A tyrosine followed by a proline marks the point where a strand gives way to a helix in the site considered here. The target is a DUF3006 domain-containing protein from Paenibacillus, and the binder is an antibody Fv. All structures and binding outcomes below come from prediction, not from measurement.

The target sequence is: MIRGVIELFECDIATIKVDDHTIEYPKHLLPIDAQVGDIVLIEGNKITLDKEATDAYKREADEAGRTEV

The starting antibody is: VH: QVQLVQSGAEVKETGESLNISCKVSGNGSFDGLISWVRQMPGNGLEWMGRIHPRDQEANYRPSFQGHVTISADKSTSTAYLQWRSLKASDTAMYYCARRVFVFNPEDNELVPVAIWGQGTMVTVSS VL: EIVMTQSPLTLPVTPGAPASISCRSSQSPLKRSAISFLDWYLQKPGQSPQLLIYLVYNLASGVPDRFSGSGSGTDFTLKISRVEAEDVGVYYCMQSVGGYDFGQGTRLEIK

Backbone model:
Amino acid sequence: MIRGVIELFECDIATIKVDDHTIEYPKHLLPIDAQVGDIVLIEGNKITLDKEATDAYKREADEAGRTEV
Amino acid sequence: QVQLVQSGAEVKETGESLNISCKVSGNGSFDGLISWVRQMPGNGLEWMGRIHPRDQEANYRPSFQGHVTISADKSTSTAYLQWRSLKASDTAMYYCARRVFVFNPEDNELVPVAIWGQGTMVTVSS
Amino acid sequence: EIVMTQSPLTLPVTPGAPASISCRSSQSPLKRSAISFLDWYLQKPGQSPQLLIYLVYNLASGVPDRFSGSGSGTDFTLKISRVEAEDVGVYYCMQSVGGYDFGQGTRLEIK
């Protein structure tokens, strides 16, 4: 199982960073709601968003923004 | 197919500057990390550093930091390895290399595209 | 920087005999993704290096199945079940976490 972060989309290519490596993955095989910055889990031909990790990251960003002012 | 084509052999003297090139050519070319690898005569492979052409970010093995400069020109898809002042110990074969993993859904596999240039021989006489 | 140590450094082999090359890393090339970025390269005389095995176990395209890779943690092995004359060259293990770190190379020779 591969865990990575989506760095960009270019045509039908999703560039996913796994540690210090780059993986090219077909964009159409990702969940339709995949976005740049999402954490993904890749196992064979099954791709899932790691919603728990992505949501936790978003909550931390929201809490930091609330405390800024 | 993607190819890495390097500039020709160089015969130089100590203290001279040098810039050698590695052109990325071929169908479906993609901005990916390009590494430079040194092979001194009769010795093994030694990674020098890499460049990410998209953001121009270079990273170096500490032993090469400050001795060489790695750069890229995105408009010509060319990476460069540059010395401001060559030493006799810079005599070596220099390779550029690119490795990216491409997911193949038909086989459910990560498939590396690993491509090496033909090498550039640099000879530095004192 | 991860130090990769190969053994043996010179490996004379009778044609048809098996060969085994060991590679030990100073730190595991395993990352948070549970992937070990450990590859094997062959440099035949006068040629650029070519990929043989990637991600510890997987044969690169066109590589005969007499080659195999194994290992985990910090210890990795390349095996050739039956050495042929075309296998002559220098074998390198390489880890690619944070850059490339090559072993010293193992020169395979036909005796």

Residues are numbered sequentially along each chain, without a standard antibody scheme. Each variant is built on the baseline, the best design so far, and compared with it. The first baseline is the starting antibody, which cannot be placed on the target with confidence.

With glutamate in place of heavy-chain Pro105, in CDR-H3, the prediction is a gain in affinity. The antibody now adopts a credible pose, in which the glutamate lies against target Pro26 and Leu29 and hydrogen-bonds to target His28. Its methylene groups plausibly suit the nonpolar pair while its carboxylate reaches the histidine, although removing proline may also free the loop. This variant becomes the baseline.

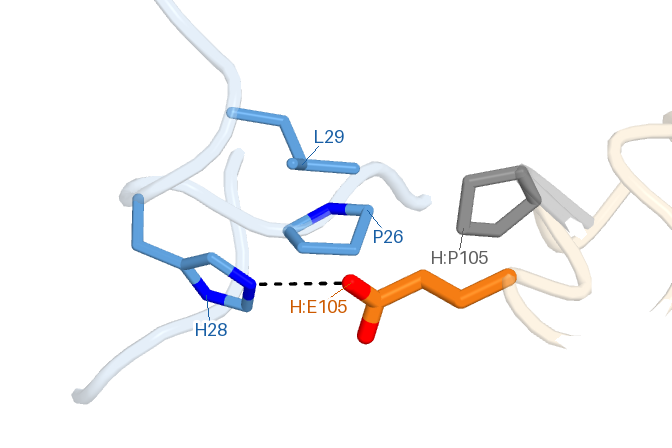
Glutamate in place of heavy-chain Pro105 is shown beside target Pro26, His28 and Leu29, with the old side chain gray, the new one orange and the target's residues blue. Throughout, dashed lines are the polar contacts of just the one model drawn; only those that persist from model to model count as bonds in the text.

Glycine in place of heavy-chain Asn108 (CDR-H3), together with alanine in place of light-chain Ser96 (CDR-L3), is predicted to reduce affinity. The asparagine packs against target Asn45 and hydrogen-bonds to it, whereas glycine offers only a backbone bond. The alanine keeps the serine's backbone bond to target His21. The lost asparagine side chain is the more visible cost, but the two changes are not separated, and neither is kept.

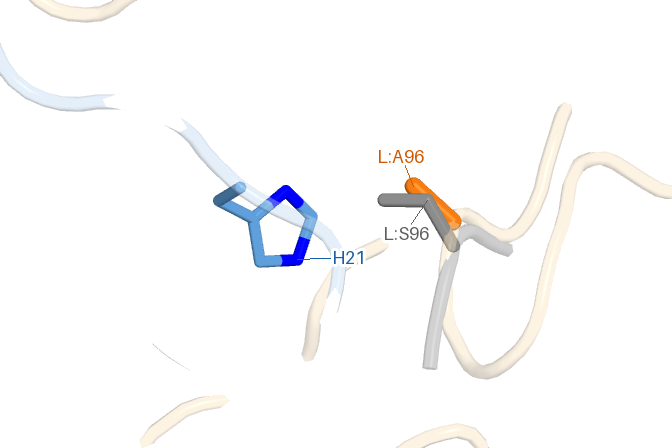
Alanine in place of light-chain Ser96 appears with target His21.

Serine in place of heavy-chain Asp55, in CDR-H2, registers as affinity-neutral in the model. Neither residue makes a lasting contact with the target, which probably explains why the charge can be removed to so little effect. The baseline retains aspartate.

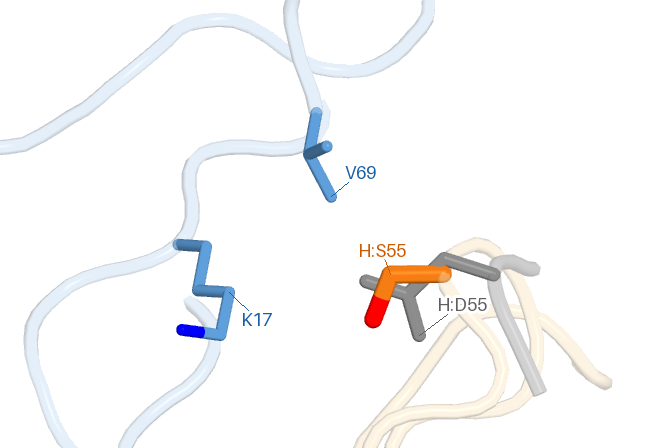
Serine in place of heavy-chain Asp55 is drawn with target Lys17 and Val69.

For asparagine in place of heavy-chain His52 (CDR-H2) and aspartate in place of heavy-chain Glu105, the computed result is a large loss in affinity. No reliable pose remains. In the baseline, the histidine hydrogen-bonds to target Glu7 and the glutamate to target His28. Both replacements are still polar but shorter, so either may fall short of its partner. Both are discarded.

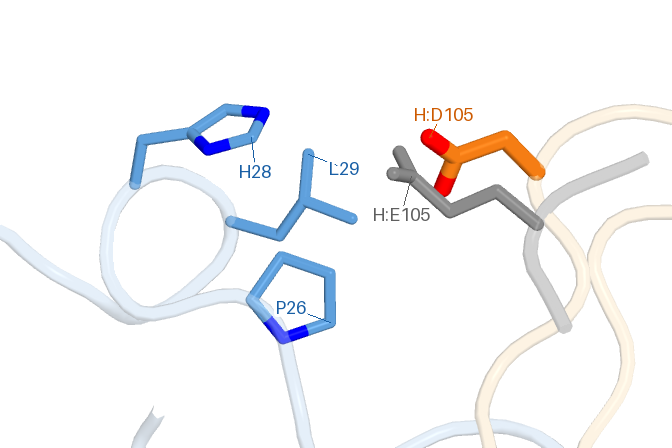
Aspartate in place of heavy-chain Glu105 is shown with target Pro26, His28 and Leu29.

Leucine in place of heavy-chain Gly32 (CDR-H1), combined with arginine in place of heavy-chain Phe103 (CDR-H3), is expected to reduce affinity sharply. Again the antibody has no dependable placement. The phenylalanine pairs its backbone with that of target Glu24 and rests against target Tyr25, Pro26, Leu29 and Asn45, a largely nonpolar patch ill suited to a charge. The glycine only grazes target Thr22, but leucine could crowd that spot. The baseline stands.

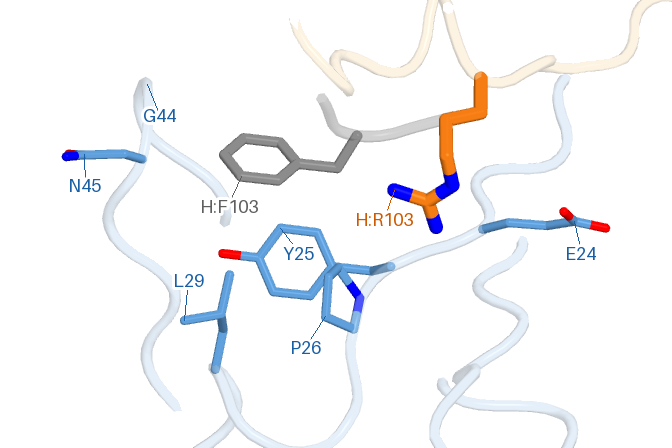
Arginine in place of heavy-chain Phe103 is laid onto the earlier design's pose, among target Glu24, Tyr25, Pro26, Leu29, Gly44 and Asn45.

Alanine in place of light-chain Lys31 and tyrosine in place of light-chain Phe37, both in CDR-L1, are together predicted to be affinity-enhancing. The lysine has no stable partner, whereas the alanine packs against target Asp19. The tyrosine preserves the ring's contact with target His21 and adds packing and a hydrogen bond to target Asp19, which also gains a bond from light-chain Ser33. Some contacts with target Ile2 and Asp20 lapse, but surrounding the carboxylate with hydroxyl donors appears to outweigh this. Both changes enter the baseline.

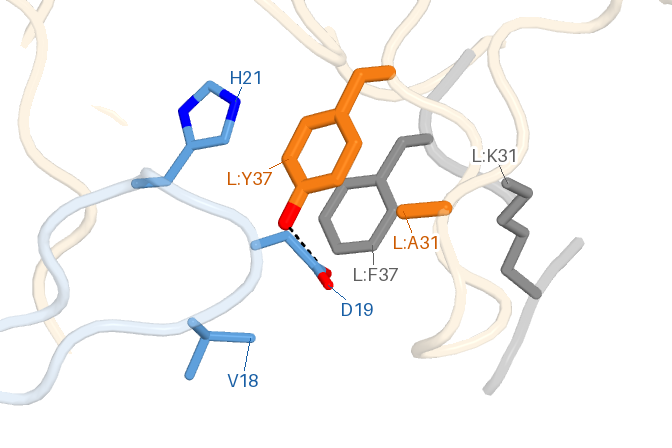
Tyrosine in place of light-chain Phe37 and alanine in place of light-chain Lys31 appear with target Val18, Asp19 and His21.

A variant with serine in place of heavy-chain Gln56 (CDR-H2) and isoleucine in place of heavy-chain Phe101 (CDR-H3) shows a modelled loss in affinity. Position 56 has no consistent contact in either form. The isoleucine, like the phenylalanine, pairs its backbone with target Thr22 and Glu24 and packs against target Ile23, so the local contacts do not explain the result. Farther off, heavy-chain Phe103 loses target Gly44 and Asn45, perhaps because the loop shifts. Neither change is adopted.

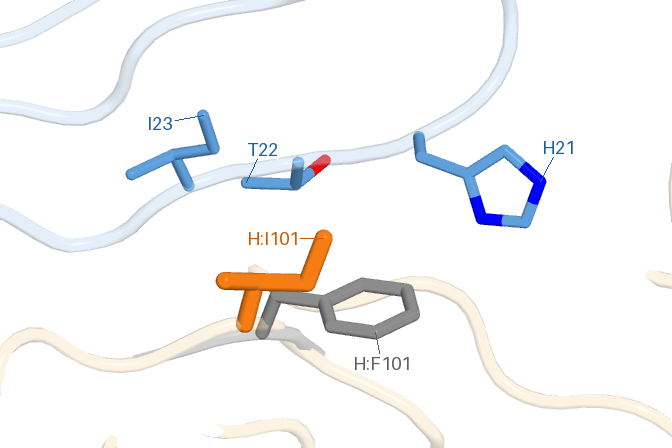
Isoleucine in place of heavy-chain Phe101 is drawn with target His21, Thr22 and Ile23.

Serine in place of heavy-chain Phe103, with aspartate in place of light-chain Tyr37, is predicted to reduce affinity greatly. The model no longer finds a convincing pose. Serine is too small to cover the patch around target Tyr25, and aspartate would set a negative charge where the tyrosine bonds to target Asp19. Either could account for the outcome, and both aromatic residues stay.

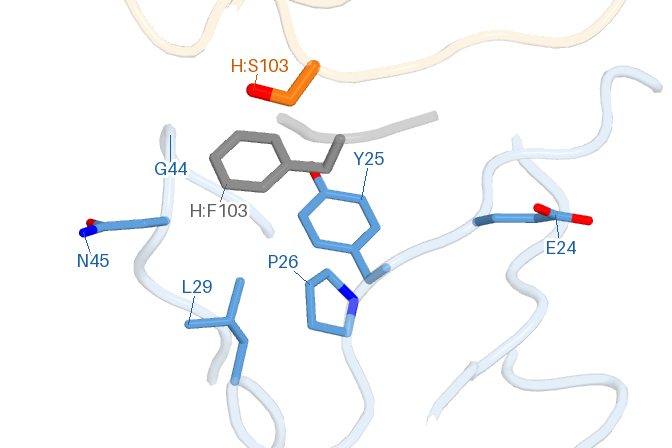
Serine in place of heavy-chain Phe103 is laid onto the earlier design's pose, with target Glu24, Tyr25, Pro26, Leu29, Gly44 and Asn45.

Leucine in place of heavy-chain Asp31 (CDR-H1) and threonine in place of heavy-chain Val102 (CDR-H3) are jointly computed to be affinity-reducing. The aspartate hydrogen-bonds to target Thr15, while leucine, whose side chain cannot do so, holds no regular contact. Valine and threonine alike only brush target Glu24. Heavy-chain Phe30 gains packing, but heavy-chain Phe103 and Asn108 each lose a contact. The missing bond to target Thr15 is a plausible cause, and the pair is dropped.

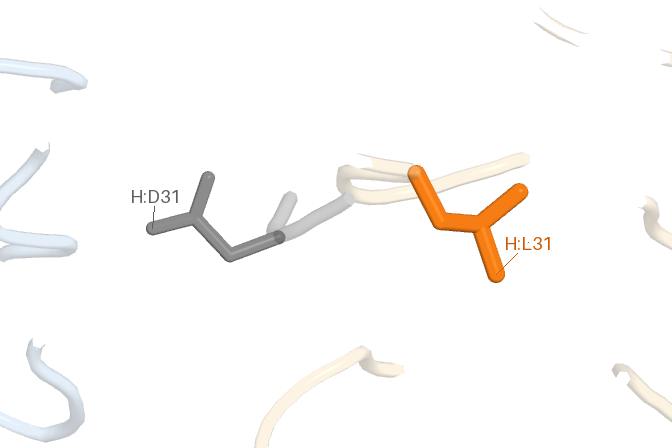
Leucine in place of heavy-chain Asp31 is shown with the old binder laid onto the new pose and no target residue near enough to draw.

With phenylalanine in place of heavy-chain Arg54, in CDR-H2, the prediction is essentially no change in affinity. The arginine packs against target Glu7 and hydrogen-bonds to its backbone, whereas the ring makes only glancing contact. The arginine's interactions thus seem to contribute little on balance, perhaps because a flexible, well-hydrated side chain is costly to fix in place. The baseline is unchanged.

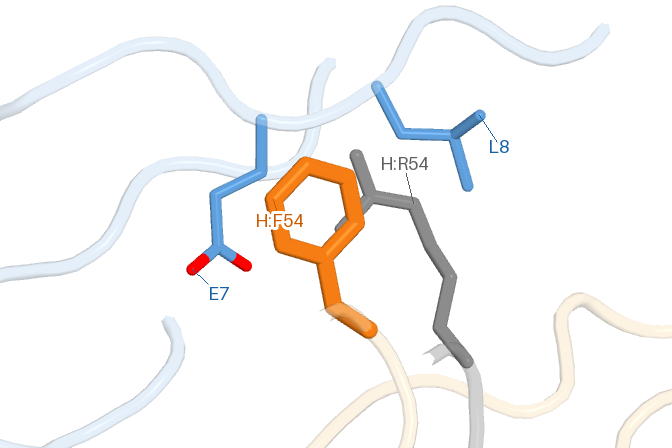
Phenylalanine in place of heavy-chain Arg54 appears with target Glu7 and Leu8.

Proline in place of heavy-chain Ser29 (CDR-H1), paired with the same phenylalanine in place of heavy-chain Arg54, is predicted to enhance affinity. The serine scarcely reaches target Glu10, but the proline packs against both it and target Ile13, and the phenylalanine now rests on target Glu7. Heavy-chain Asp31 adds packing with target Thr15 and Thr22, and heavy-chain Leu33 with target Asp20. Since phenylalanine alone is neutral, the proline probably drives the gain, perhaps by stiffening the loop, though the two may cooperate. Both are carried forward.

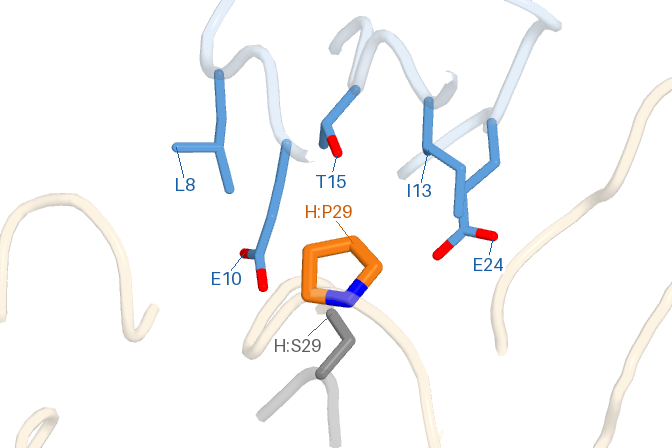
Proline in place of heavy-chain Ser29 is drawn with target Leu8, Glu10, Ile13, Thr15 and Glu24.

Isoleucine in place of heavy-chain Phe101, this time with phenylalanine in place of heavy-chain Val102, is strongly affinity-reducing in the model. The isoleucine again keeps the backbone pairing and the contact with target Ile23, but the new ring hardly meets target Glu24, against which the valine now packs. Heavy-chain Leu110 loses target Tyr25, and heavy-chain Phe103 loses target Gly44. Despite new backbone bonds to target Asn45, the loop seems to sit less well, and the variant is set aside.

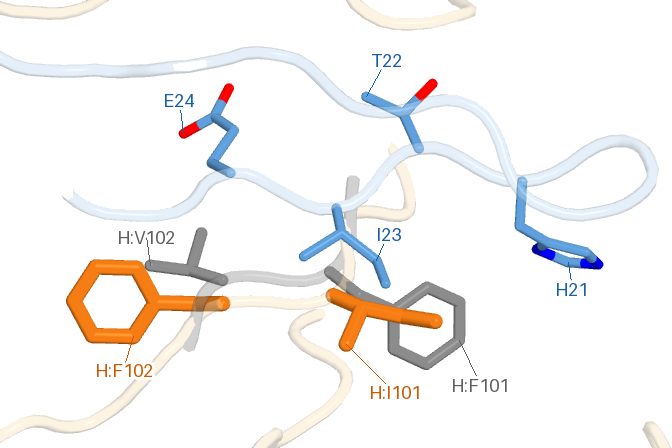
Isoleucine in place of heavy-chain Phe101 and phenylalanine in place of heavy-chain Val102 are shown with target His21, Thr22, Ile23 and Glu24.

For tyrosine in place of heavy-chain Arg99 (CDR-H3) and leucine in place of light-chain Ile35 (CDR-L1), the computed affinity is about unchanged. The tyrosine packs against target His21, which the arginine only skims, while the leucine loosens the isoleucine's hold on target Ile2. A backbone bond to target Asp20 appears as some heavy-chain CDR-H1 packing disappears. Gains and losses may simply cancel, and neither change is retained.

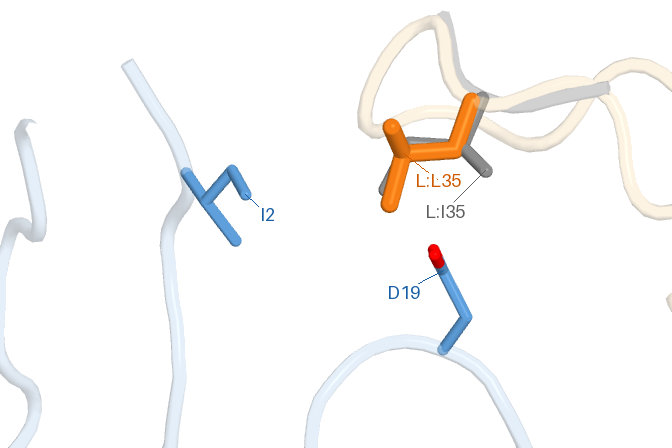
Leucine in place of light-chain Ile35 appears with target Ile2 and Asp19.

Tyrosine in place of heavy-chain Gly32, together with phenylalanine in place of heavy-chain Val102, is expected to reduce affinity substantially. The tyrosine packs against target Thr15, Thr22 and Glu24 and hydrogen-bonds to the glutamate, and position 102 still contacts that residue. However, the glycine's backbone bond to target Thr22 is gone, as are the packing of heavy-chain Pro29 and the bond from heavy-chain Asp31 to target Thr15. The added bulk apparently displaces CDR-H1, so new contacts come at the expense of established ones. The baseline is kept.

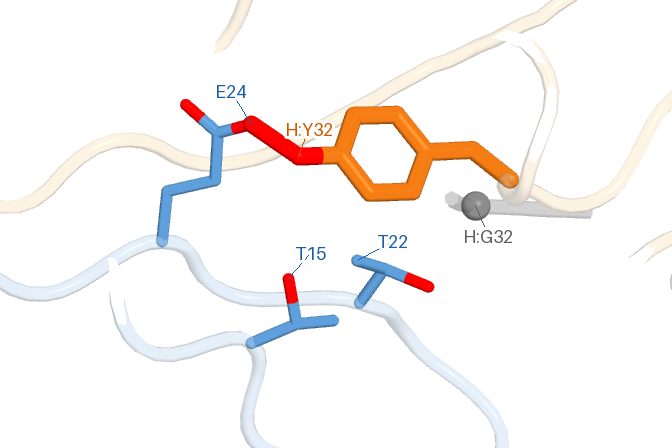
Tyrosine in place of heavy-chain Gly32 is drawn with target Thr15, Thr22 and Glu24.

Serine in place of heavy-chain Phe30, in CDR-H1, is predicted to be affinity-reducing. Both residues make only marginal contact with target Glu10, so the effect is probably indirect. Heavy-chain Pro29 trades target Glu10 for Glu24, and heavy-chain Asp31 leaves target Thr15 and approaches the like charge of target Glu10. The ring may therefore hold the loop in shape, and it is retained.

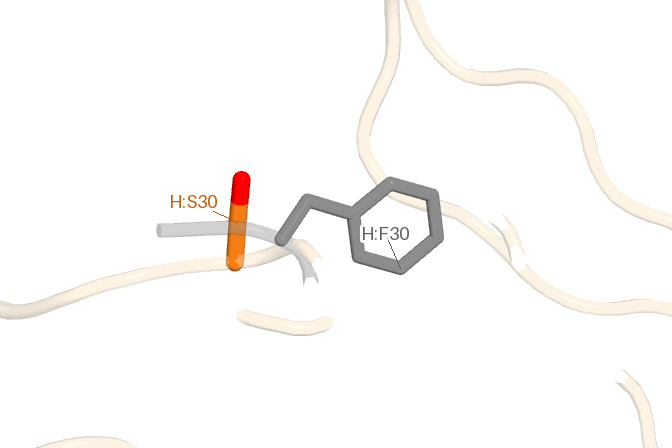
Serine in place of heavy-chain Phe30 is shown with no target residue close enough to draw.

The best design overall carries heavy-chain Pro29, Phe54 and Glu105 with light-chain Ala31 and Tyr37. It has a confidently modelled interface and is predicted to bind far better than the starting antibody.

Its sequence is: VH: QVQLVQSGAEVKETGESLNISCKVSGNGPFDGLISWVRQMPGNGLEWMGRIHPFDQEANYRPSFQGHVTISADKSTSTAYLQWRSLKASDTAMYYCARRVFVFNEEDNELVPVAIWGQGTMVTVSS VL: EIVMTQSPLTLPVTPGAPASISCRSSQSPLARSAISYLDWYLQKPGQSPQLLIYLVYNLASGVPDRFSGSGSGTDFTLKISRVEAEDVGVYYCMQSVGGYDFGQGTRLEIK

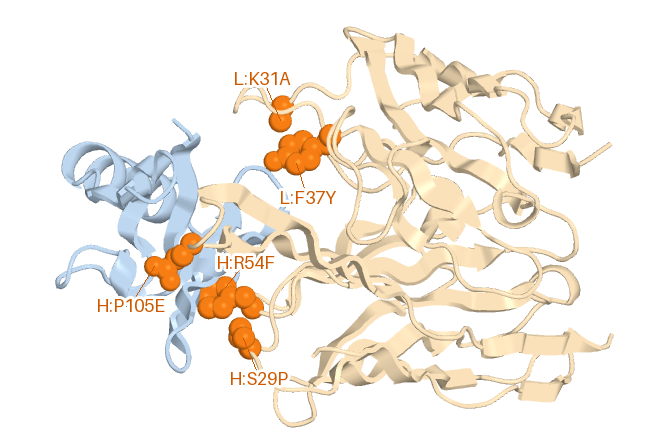
The final complex is shown with the target pale blue, the binder pale orange and the side chains that differ from the start as orange spheres.

Taken together, the predictions favor a CDR-H3 that pairs its backbone with the target strand at Thr22 and Glu24. Heavy-chain Phe101 covers target Ile23, heavy-chain Phe103 supplies a large nonpolar surface for target Tyr25, Pro26 and Leu29, and heavy-chain Glu105 has the length to reach target His28. Around this core, the target's acidic residues take complementary partners: heavy-chain Arg50 and Arg98 form salt bridges with target Asp20 and Glu24, heavy-chain His52 bonds to target Glu7, and the hydroxyls of light-chain Ser33 and Tyr37 serve target Asp19. In CDR-H1, the favored arrangement is proline at heavy-chain position 29, phenylalanine at 30, a hydrogen-bonding side chain at 31 and glycine at 32, while heavy-chain positions 54 and 55 appear more tolerant.

Although most unfavorable changes come in pairs, which leaves individual blame uncertain, the predictions argue against bulk at heavy-chain positions 32 and 102, against giving up the rings at heavy-chain 30, 101 and 103, against shortening the polar side chains at heavy-chain 52, 105 and 108, and against a negative charge facing target Asp19.